# Designing a minibinder for a DUF1801 domain-containing protein from Seonamhaeicola

Target sequence: MNQTEPYQSIMLYVRDIIQNTLPEVQEKYNYGIPFYHYKGKPFIYLNILKRTNFVDVAFVKGVLMKDQFPQLKDYNNRKNVRSMQYTSIESINQQELSKIINTAAKTY

Starting binder: NEEIIEAVKKKLQRFFKKNDKKIKKKVKKKIGNIDDKELDEALDIAQDLFIDRVLNLVNELLEELEEEQ

The two are predicted to dock like this:
Amino acid sequence: MNQTEPYQSIMLYVRDIIQNTLPEVQEKYNYGIPFYHYKGKPFIYLNILKRTNFVDVAFVKGVLMKDQFPQLKDYNNRKNVRSMQYTSIESINQQELSKIINTAAKTY
Amino acid sequence: NEEIIEAVKKKLQRFFKKNDKKIKKKVKKKIGNIDDKELDEALDIAQDLFIDRVLNLVNELLEELEEEQ
């Protein structure tokens, strides 16, 4: 992973939170970006939206959590994918993200 | 430039929405039986990343045109 700051630091911190919260995930690179697989299926992917200047932390089954976590964004009119969006390390609430990750894992 | 980017984004979103059943049908024909929900999720990921990549390229093109002035 070779990204400019602040995006590289955000992605590394999010990666750390994902792996600490759910150690069973398997990191894979697809389409030049990190994917995290859980129970053999795509679970989370991280994307940089350079035009809008944030890191998109995308939950593949995020639509299943939309009522519990209304802060999840429907970027690009996605059917299932919902995401958390971060512009800085300081904007990342570790406890909130970890709670969302654990909830997402239950939908698998 | 923001107006152009948004117009391209909406056209791509409309194309995928309009052709959703055709795309799923073609993928199933090539891959065989795949769970409809799993196919739906896979296409959601692919379309999200495709749209983002196209918008980034269009934005870079527009910036190059402005700099050549």
């Amino acid at each position: 992973m070779n990204q400019t700051e602040p995006y590289q630091s955000i992605m590394l911190y999010v990666r750390d939170i994902i792996q600490n919260t759910l150690p069973e995930v398997q990191e894979k690179y697809n389409y030049g970006i990190p994917f995290y697989h859980y129970k053999g299926k795509p679970f989370i992917y991280l994307n940089i939206l350079k035009r809008t200047n944030f890191v998109d932390v995308a939950f593949v089954k995020g639509v299943l959590m939309k009522d519990q976590f209304p802060q999840l964004k429907d970027y690009n009119n996605r059917k299932n994918v919902r995401s958390m969006q971060y512009t800085s390390i300081e904007s990342i609430n570790q406890q909130e993200l970890s709670k969302i990750i654990n909830t997402a894992a239950k939908t698998y | 430039n923001e107006e152009i980017i948004e117009a391209v984004k909406k056209k791509l979103q409309r194309f995928f929405k309009k052709n959703d059943k055709k795309i799923k049908k073609k993928v199933k024909k090539k891959i065989g039986n795949i769970d409809d929900k799993e196919l739906d999720e896979a296409l959601d990921i692919a379309q999200d990343l495709f749209i983002d990549r196209v918008l980034n390229l269009v934005n870079e093109l527009l910036e190059e045109l402005e700099e050549e002035q």

All structures here are computed, so every effect on binding is a prediction, not a measurement.

## Trial 1

What is the expected effect of changing the binder's Gln13 to His, Ile51 to Gln and Arg53 to Val? Gln13 hydrogen-bonds to the target's Asn76 backbone, Ile51 grazes Asn76, and Arg53 hydrogen-bonds to Asn47.

Prediction: Binding is likely weaker than in the starting design. His13 bonds to the target's Asn77 and Gln51 to Asn76, but Val53 makes no lasting contact. The binder shifts and its Asp40 loses Lys79 and Asn80, which may outweigh the gains.

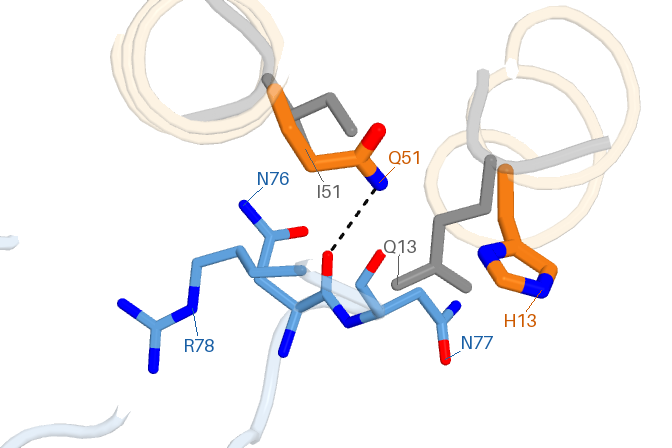
Ile51 to Gln and Gln13 to His near Asn76, Asn77 and Arg78, with old side chains gray (overlaid on the new pose), new ones orange and target residues blue. These views use one predicted model apiece and draw its polar contacts as dashes; a bond that most other predictions lack is treated as absent in the text.

## Trial 2

Is binding worse with Asp44 to Glu, Ile45 to Glu and Ile51 to Val? Asp44 hydrogen-bonds to the target's backbone from Lys79 to Val81, Ile45 rests against its Phe35, Tyr45 and Val60, and Ile51 grazes Asn76.

Prediction: Yes, far worse, with no reliable bound arrangement. Burying Glu45's charge in a hydrophobic patch is a plausible cause.

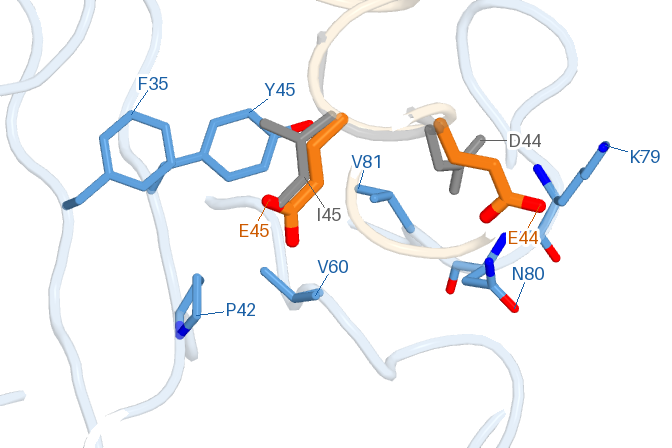
Asp44 to Glu and Ile45 to Glu, overlaid on the earlier pose near the target's Phe35, Tyr45 and Lys79.

## Trial 3

What happens with Asp20 to Arg, Ile51 to His and Leu55 to Thr? Asp20 forms a salt bridge with the target's Lys79, while Ile51 and Leu55 brush Asn76 and Arg51, respectively.

Prediction: Binding probably deteriorates sharply, and the binder cannot be placed with confidence. Arg20 may repel the lysine that Asp20 attracts.

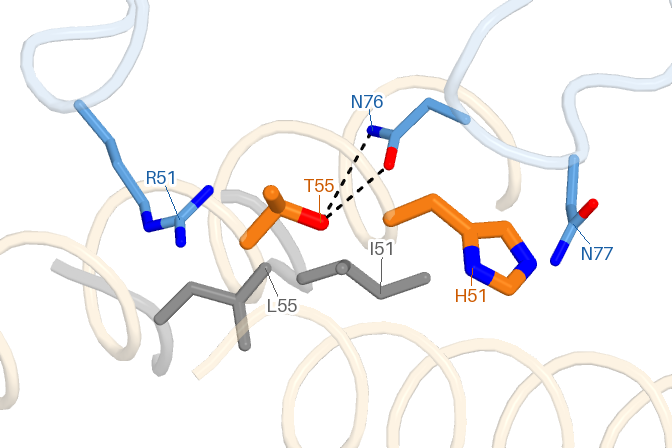
Leu55 to Thr and Ile51 to His near the target's Arg51, Asn76 and Asn77.

## Trial 4

How do Gln13 to Ile and Asp44 to Glu compare with the best design so far? Both old residues bond to the target's backbone, Gln13 at Asn76 and Asp44 from Lys79 to Val81.

Prediction: Binding is likely impaired. Ile13 leans on the target's Asn77 and Glu44 keeps the backbone bonds, but Asp20 loses its salt bridge. The longer Glu44 may nudge neighboring contacts apart.

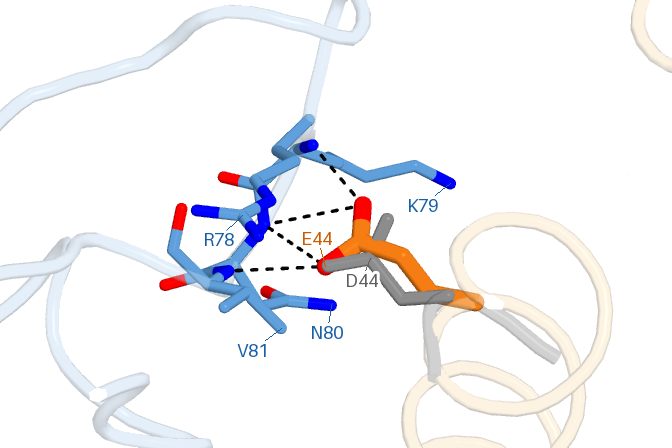
Asp44 to Glu beside the target's Arg78 to Val81.

## Trial 5

Is binding worse with Asp40 to Glu and Ile51 to Val? Asp40 pairs with the target's Lys79 and hydrogen-bonds to Asn80; Ile51 grazes Asn76.

Prediction: No, it is better, and both replacements carry forward. Glu40 keeps the Asn80 bond and lies along Lys79 without a salt bridge, while Val51 still grazes Asn76. These contacts do not readily explain the gain.

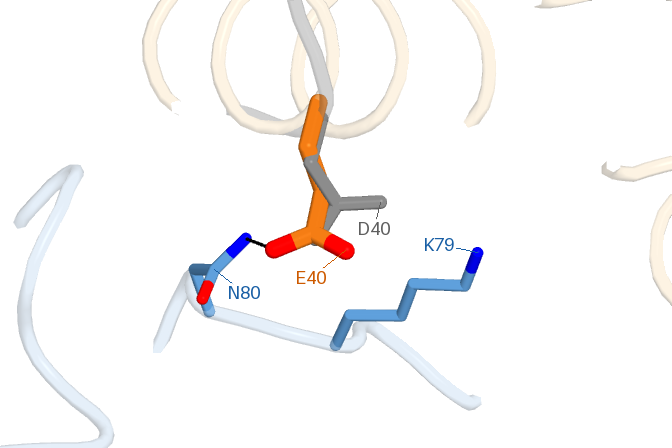
Asp40 to Glu beside the target's Lys79 and Asn80.

## Trial 6

What happens with Glu38 to Arg and Glu40 to Arg? Glu38 forms a salt bridge with the target's Lys41, and Glu40 meets Lys79 and Asn80.

Prediction: Binding probably falls steeply, leaving no dependable complex. Both arginines would face target lysines, presumably turning attraction into repulsion.

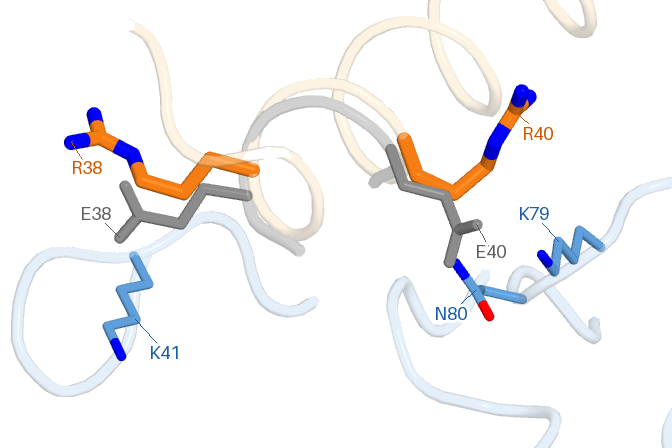
Glu40 to Arg and Glu38 to Arg near the target's Lys41, Lys79 and Asn80.

## Trial 7

What is expected of Lys37 to Val, Glu40 to Lys and Asp48 to Lys? Lys37 and Glu40 hydrogen-bond to the target's Asn80. Asp48 bonds to its Tyr45 and Asn76 and pairs with Arg78.

Prediction: Binding is likely much weaker, and the binder's placement is uncertain. The new lysines probably repel the target's Arg78 and Lys79.

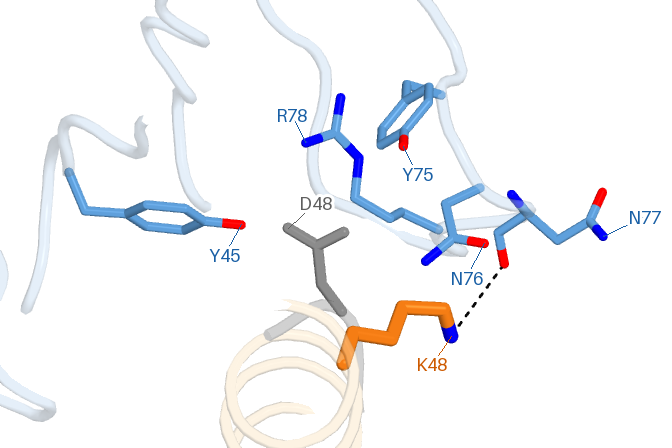
Asp48 to Lys near the target's Tyr45, Asn76 and Arg78.

## Trial 8

Is binding worse with Lys24 to Arg, Lys37 to Asn and Asp44 to Ala? Lys24 sits near the target's like-charged Lys79, Lys37 bonds to Asn80, and Asp44 holds the backbone from Lys79 to Val81.

Prediction: Yes, much worse. None of the new residues keeps a stable contact. Alanine has no carboxylate to accept backbone hydrogen bonds, so the binder probably loses an anchor.

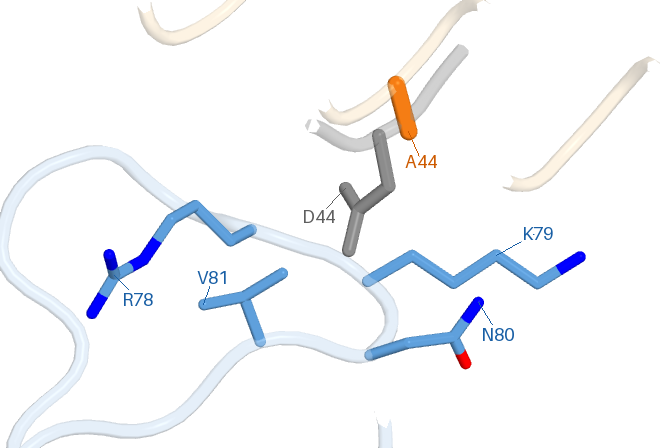
Asp44 to Ala beside the target's Arg78 to Val81.

## Trial 9

What happens with Gln13 to Asn and Leu55 to His? Gln13 touches the target's Asn76 and Asn77, and Leu55 rests on Arg51.

Prediction: Binding probably stays level, and neither replacement is kept. Asn13 retains the bond to the target's Asn76 backbone and adds one to Arg78, while His55 skims Thr52. Asp48 loses its salt bridge, so gains and losses may cancel.

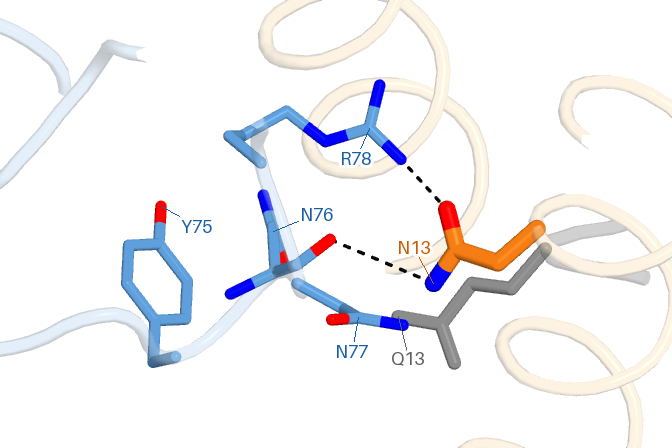
Gln13 to Asn beside the target's Tyr75 to Arg78.

## Trial 10

How is binding expected to respond to Asp20 to Ser, Glu40 to Arg and Glu41 to Ile? Asp20 and Glu40 meet the target's Lys79, while Glu41 lies against Val60 and pairs with Lys61.

Prediction: It is likely far weaker, with no trustworthy bound structure. Removing these acids and adding an arginine probably spoils the match to a positive surface.

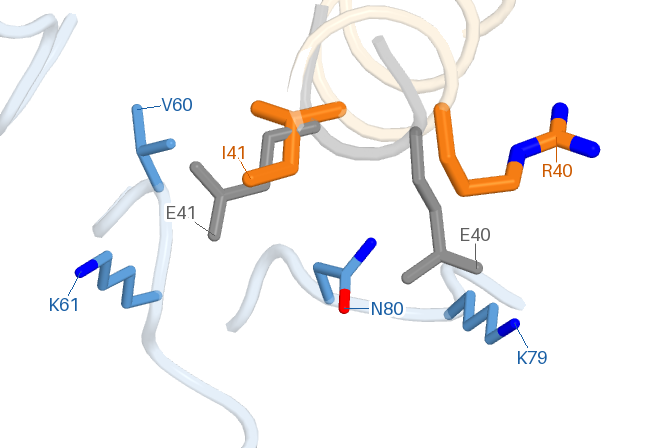
Glu41 to Ile and Glu40 to Arg near the target's Val60, Lys61, Lys79 and Asn80.

## Trial 11

Is binding worse with Ile45 to Tyr and Asn59 to Trp? Ile45 nestles against the target's Phe35, Tyr45 and Val60, and Asn59 against Arg51.

Prediction: Yes, worse. The binder's Tyr45 trades the target's Phe35 for Pro42, and Trp59 touches both Lys50 and Arg51. An aromatic ring may fit the hydrophobic patch less well than isoleucine.

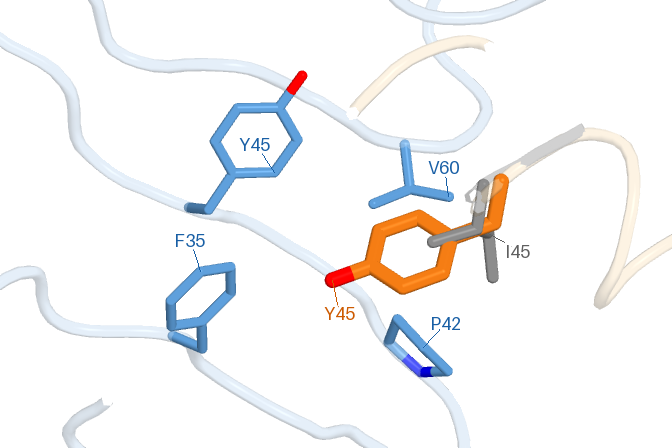
Ile45 to Tyr, with the old binder overlaid on the new pose, near the target's Phe35, Pro42, Tyr45 and Val60.

## Trial 12

What happens with Gln13 to Ala, Ile45 to Phe and Asp48 to Glu? Gln13 bonds to the target's Asn76, Ile45 covers the Phe35 patch, and Asp48 engages Tyr45, Asn76 and Arg78.

Prediction: Binding probably drops sharply, and no convincing complex emerges. Larger side chains at binder positions 45 and 48 may crowd the interface.

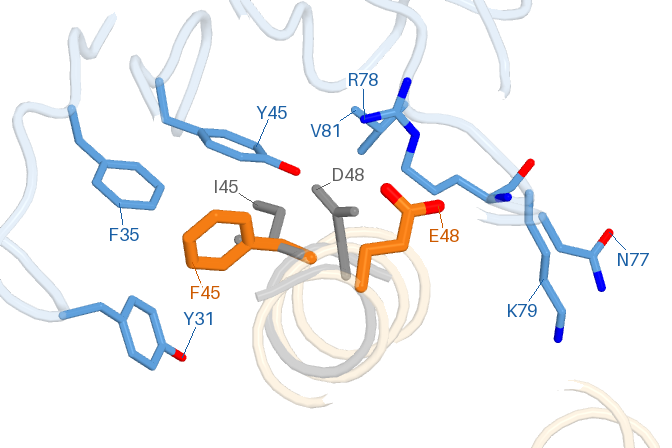
Asp48 to Glu and Ile45 to Phe, overlaid on the earlier pose near the target's Phe35, Tyr45 and Arg78.

## Trial 13

What is the expected effect of Lys11 to Gly, Asp52 to Asn and Asn56 to Asp? Lys11 has no regular target partner. Asp52 bonds to the target's Asn47, Tyr75 and Asn76 and touches its Leu49, while Asn56 grazes Arg51.

Prediction: Binding is likely improved, and all three carry forward. Gly11 makes no lasting contact, Asn52 keeps the target's Leu49 and Asn76, and the binder's Asp56 hydrogen-bonds to the Arg51 backbone. That bond may help, as may a neutral amide beside leucine.

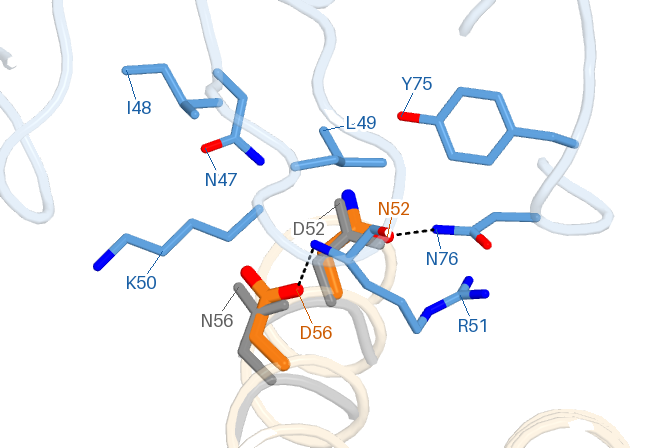
Asp52 to Asn and Asn56 to Asp near the target's Asn47, Leu49, Arg51 and Asn76.

## Trial 14

Is binding worse with Glu40 to Asp, Val51 to Ile and Asn59 to Lys? Glu40 meets the target's Lys79 and Asn80, Val51 grazes Asn76, and Asn59 rests on Arg51.

Prediction: Yes, worse. Asp40 pairs with the target's Lys79, Ile51 presses on Asn76, and Lys59 bonds to the Arg51 backbone. However, binder positions 37 and 40 lose their bonds to Asn80, which may matter more.

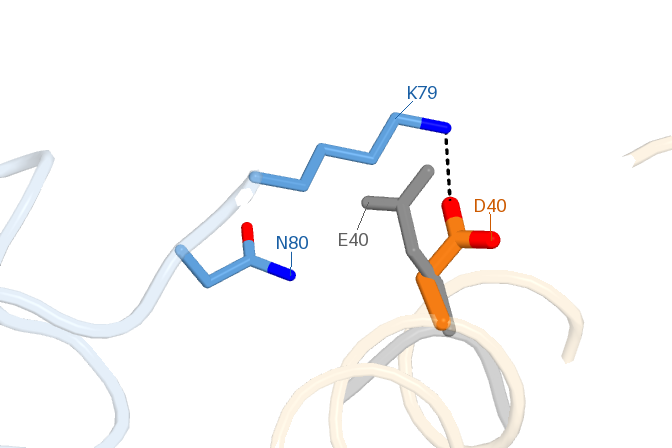
Glu40 to Asp beside the target's Lys79 and Asn80.

## Trial 15

What happens with Asp48 to Tyr and Leu55 to Trp? Asp48 engages the target's Tyr45, Asn76 and Arg78, and Leu55 brushes Arg51.

Prediction: Binding probably deteriorates greatly, with no well-defined placement. Tyrosine may be too bulky for the polar site around binder position 48.

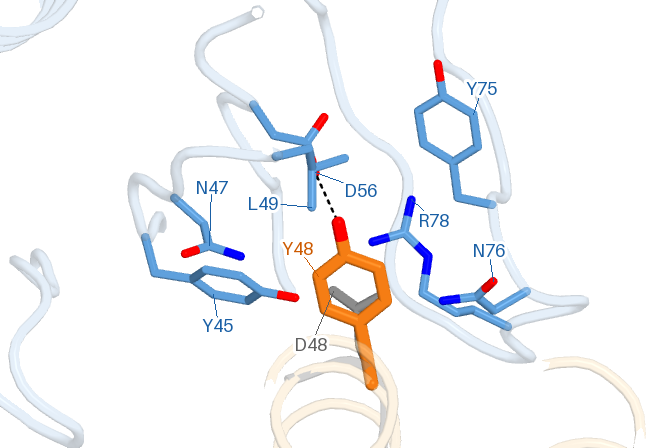
Asp48 to Tyr near the target's Tyr45, Asp56, Asn76 and Arg78.

## Trial 16

How do Ile5 to Val, Glu40 to Asp and Leu55 to Tyr compare with the best design so far? Ile5 leans on the target's Arg51, Leu55 grazes it, and Glu40 meets Lys79 and Asn80.

Prediction: Binding is likely impaired. Tyr55 lies against the target's Arg51, but Val5 loses it. Asp40 again pairs with Lys79 while the Asn80 bonds disappear, suggesting that glutamate's longer reach suits this site.

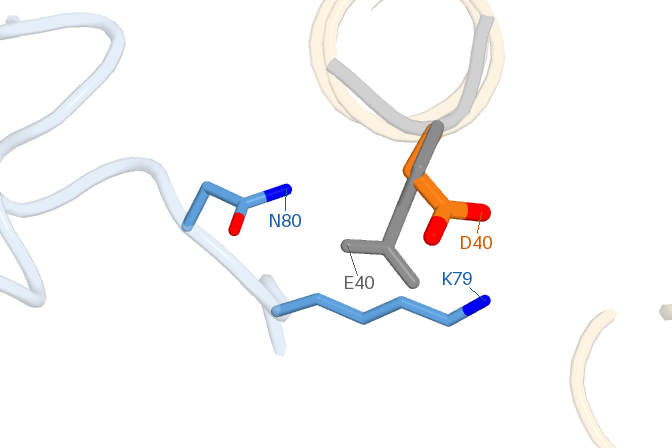
Glu40 to Asp next to the target's Lys79 and Asn80.

## Trial 17

Is binding worse with Lys9 to Gln, Gln13 to Ile and Asp48 to Asn? Lys9 and Gln13 bond to the target's backbone at Tyr75 and Asn76, respectively. Asp48 bonds to Tyr45 and Asn76 and pairs with Arg78, but sits near the target's negative Asp56.

Prediction: No, it is better, and all three are kept. Gln9 bonds to the target's Asn76, and Ile13 covers Asn76 and Asn77. Asn48 preserves the hydrogen bonds and rests against Tyr75 and Arg78. Relief from the nearby negative charge may outweigh the lost salt bridge.

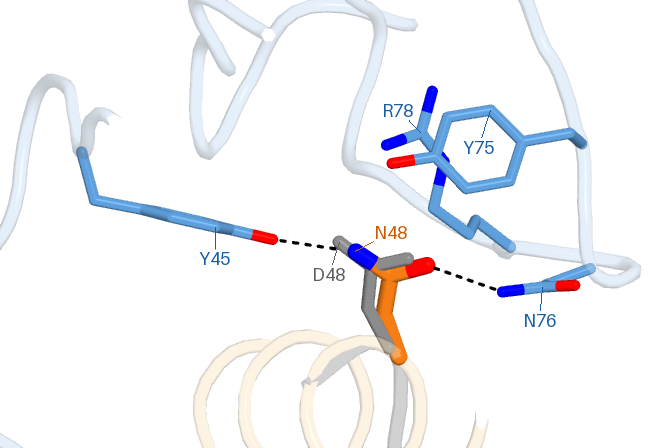
Asp48 to Asn among the target's Tyr45, Tyr75, Asn76 and Arg78.

## What the target wants from a binder

The best design combines the replacements from trials 5, 13 and 17, and is predicted to bind far better than the starting design.

Final binder: NEEIIEAVQKGLIRFFKKNDKKIKKKVKKKIGNIDDKELEEALDIAQNLFVNRVLDLVNELLEELEEEQ

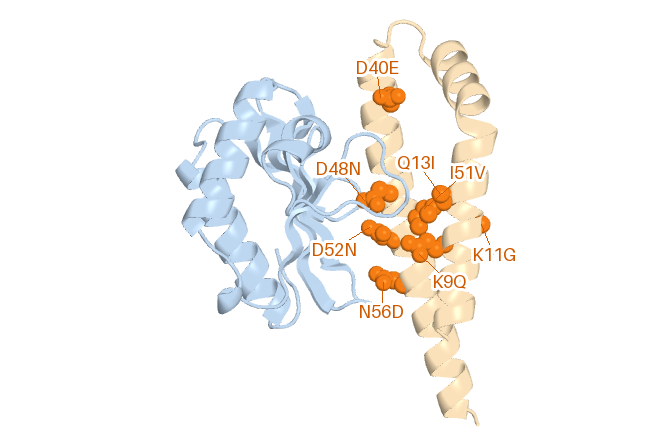
The final complex, with the target pale blue, the binder pale orange and side chains that differ from the start as orange spheres.

Replacements always came in groups, so individual preferences are inferences. The predictions favor an interface carried mainly by the binder's second helix. Asp44 grips the target's backbone from Lys79 to Val81, and the aliphatic Ile45 and Leu49 cover the patch around the target's Tyr31, Ile33, Phe35, Tyr45 and Val60.

Near the target's Tyr75 and Asn76, they favor neutral amides at binder positions 9, 48 and 52, with hydrophobic Ile13 and Val51 alongside. They also favor acids at binder positions 20, 38, 40 and 41, facing the target's Lys41, Lys61 and Lys79, with glutamate preferred at 40. The binder's Asp56 and Ile5 suit the backbone and surface of the target's Arg51.

The predictions argue against positive charges in place of those acids, charged or aromatic side chains at binder position 45, long or bulky ones at 48, and either lengthening or trimming Asp44.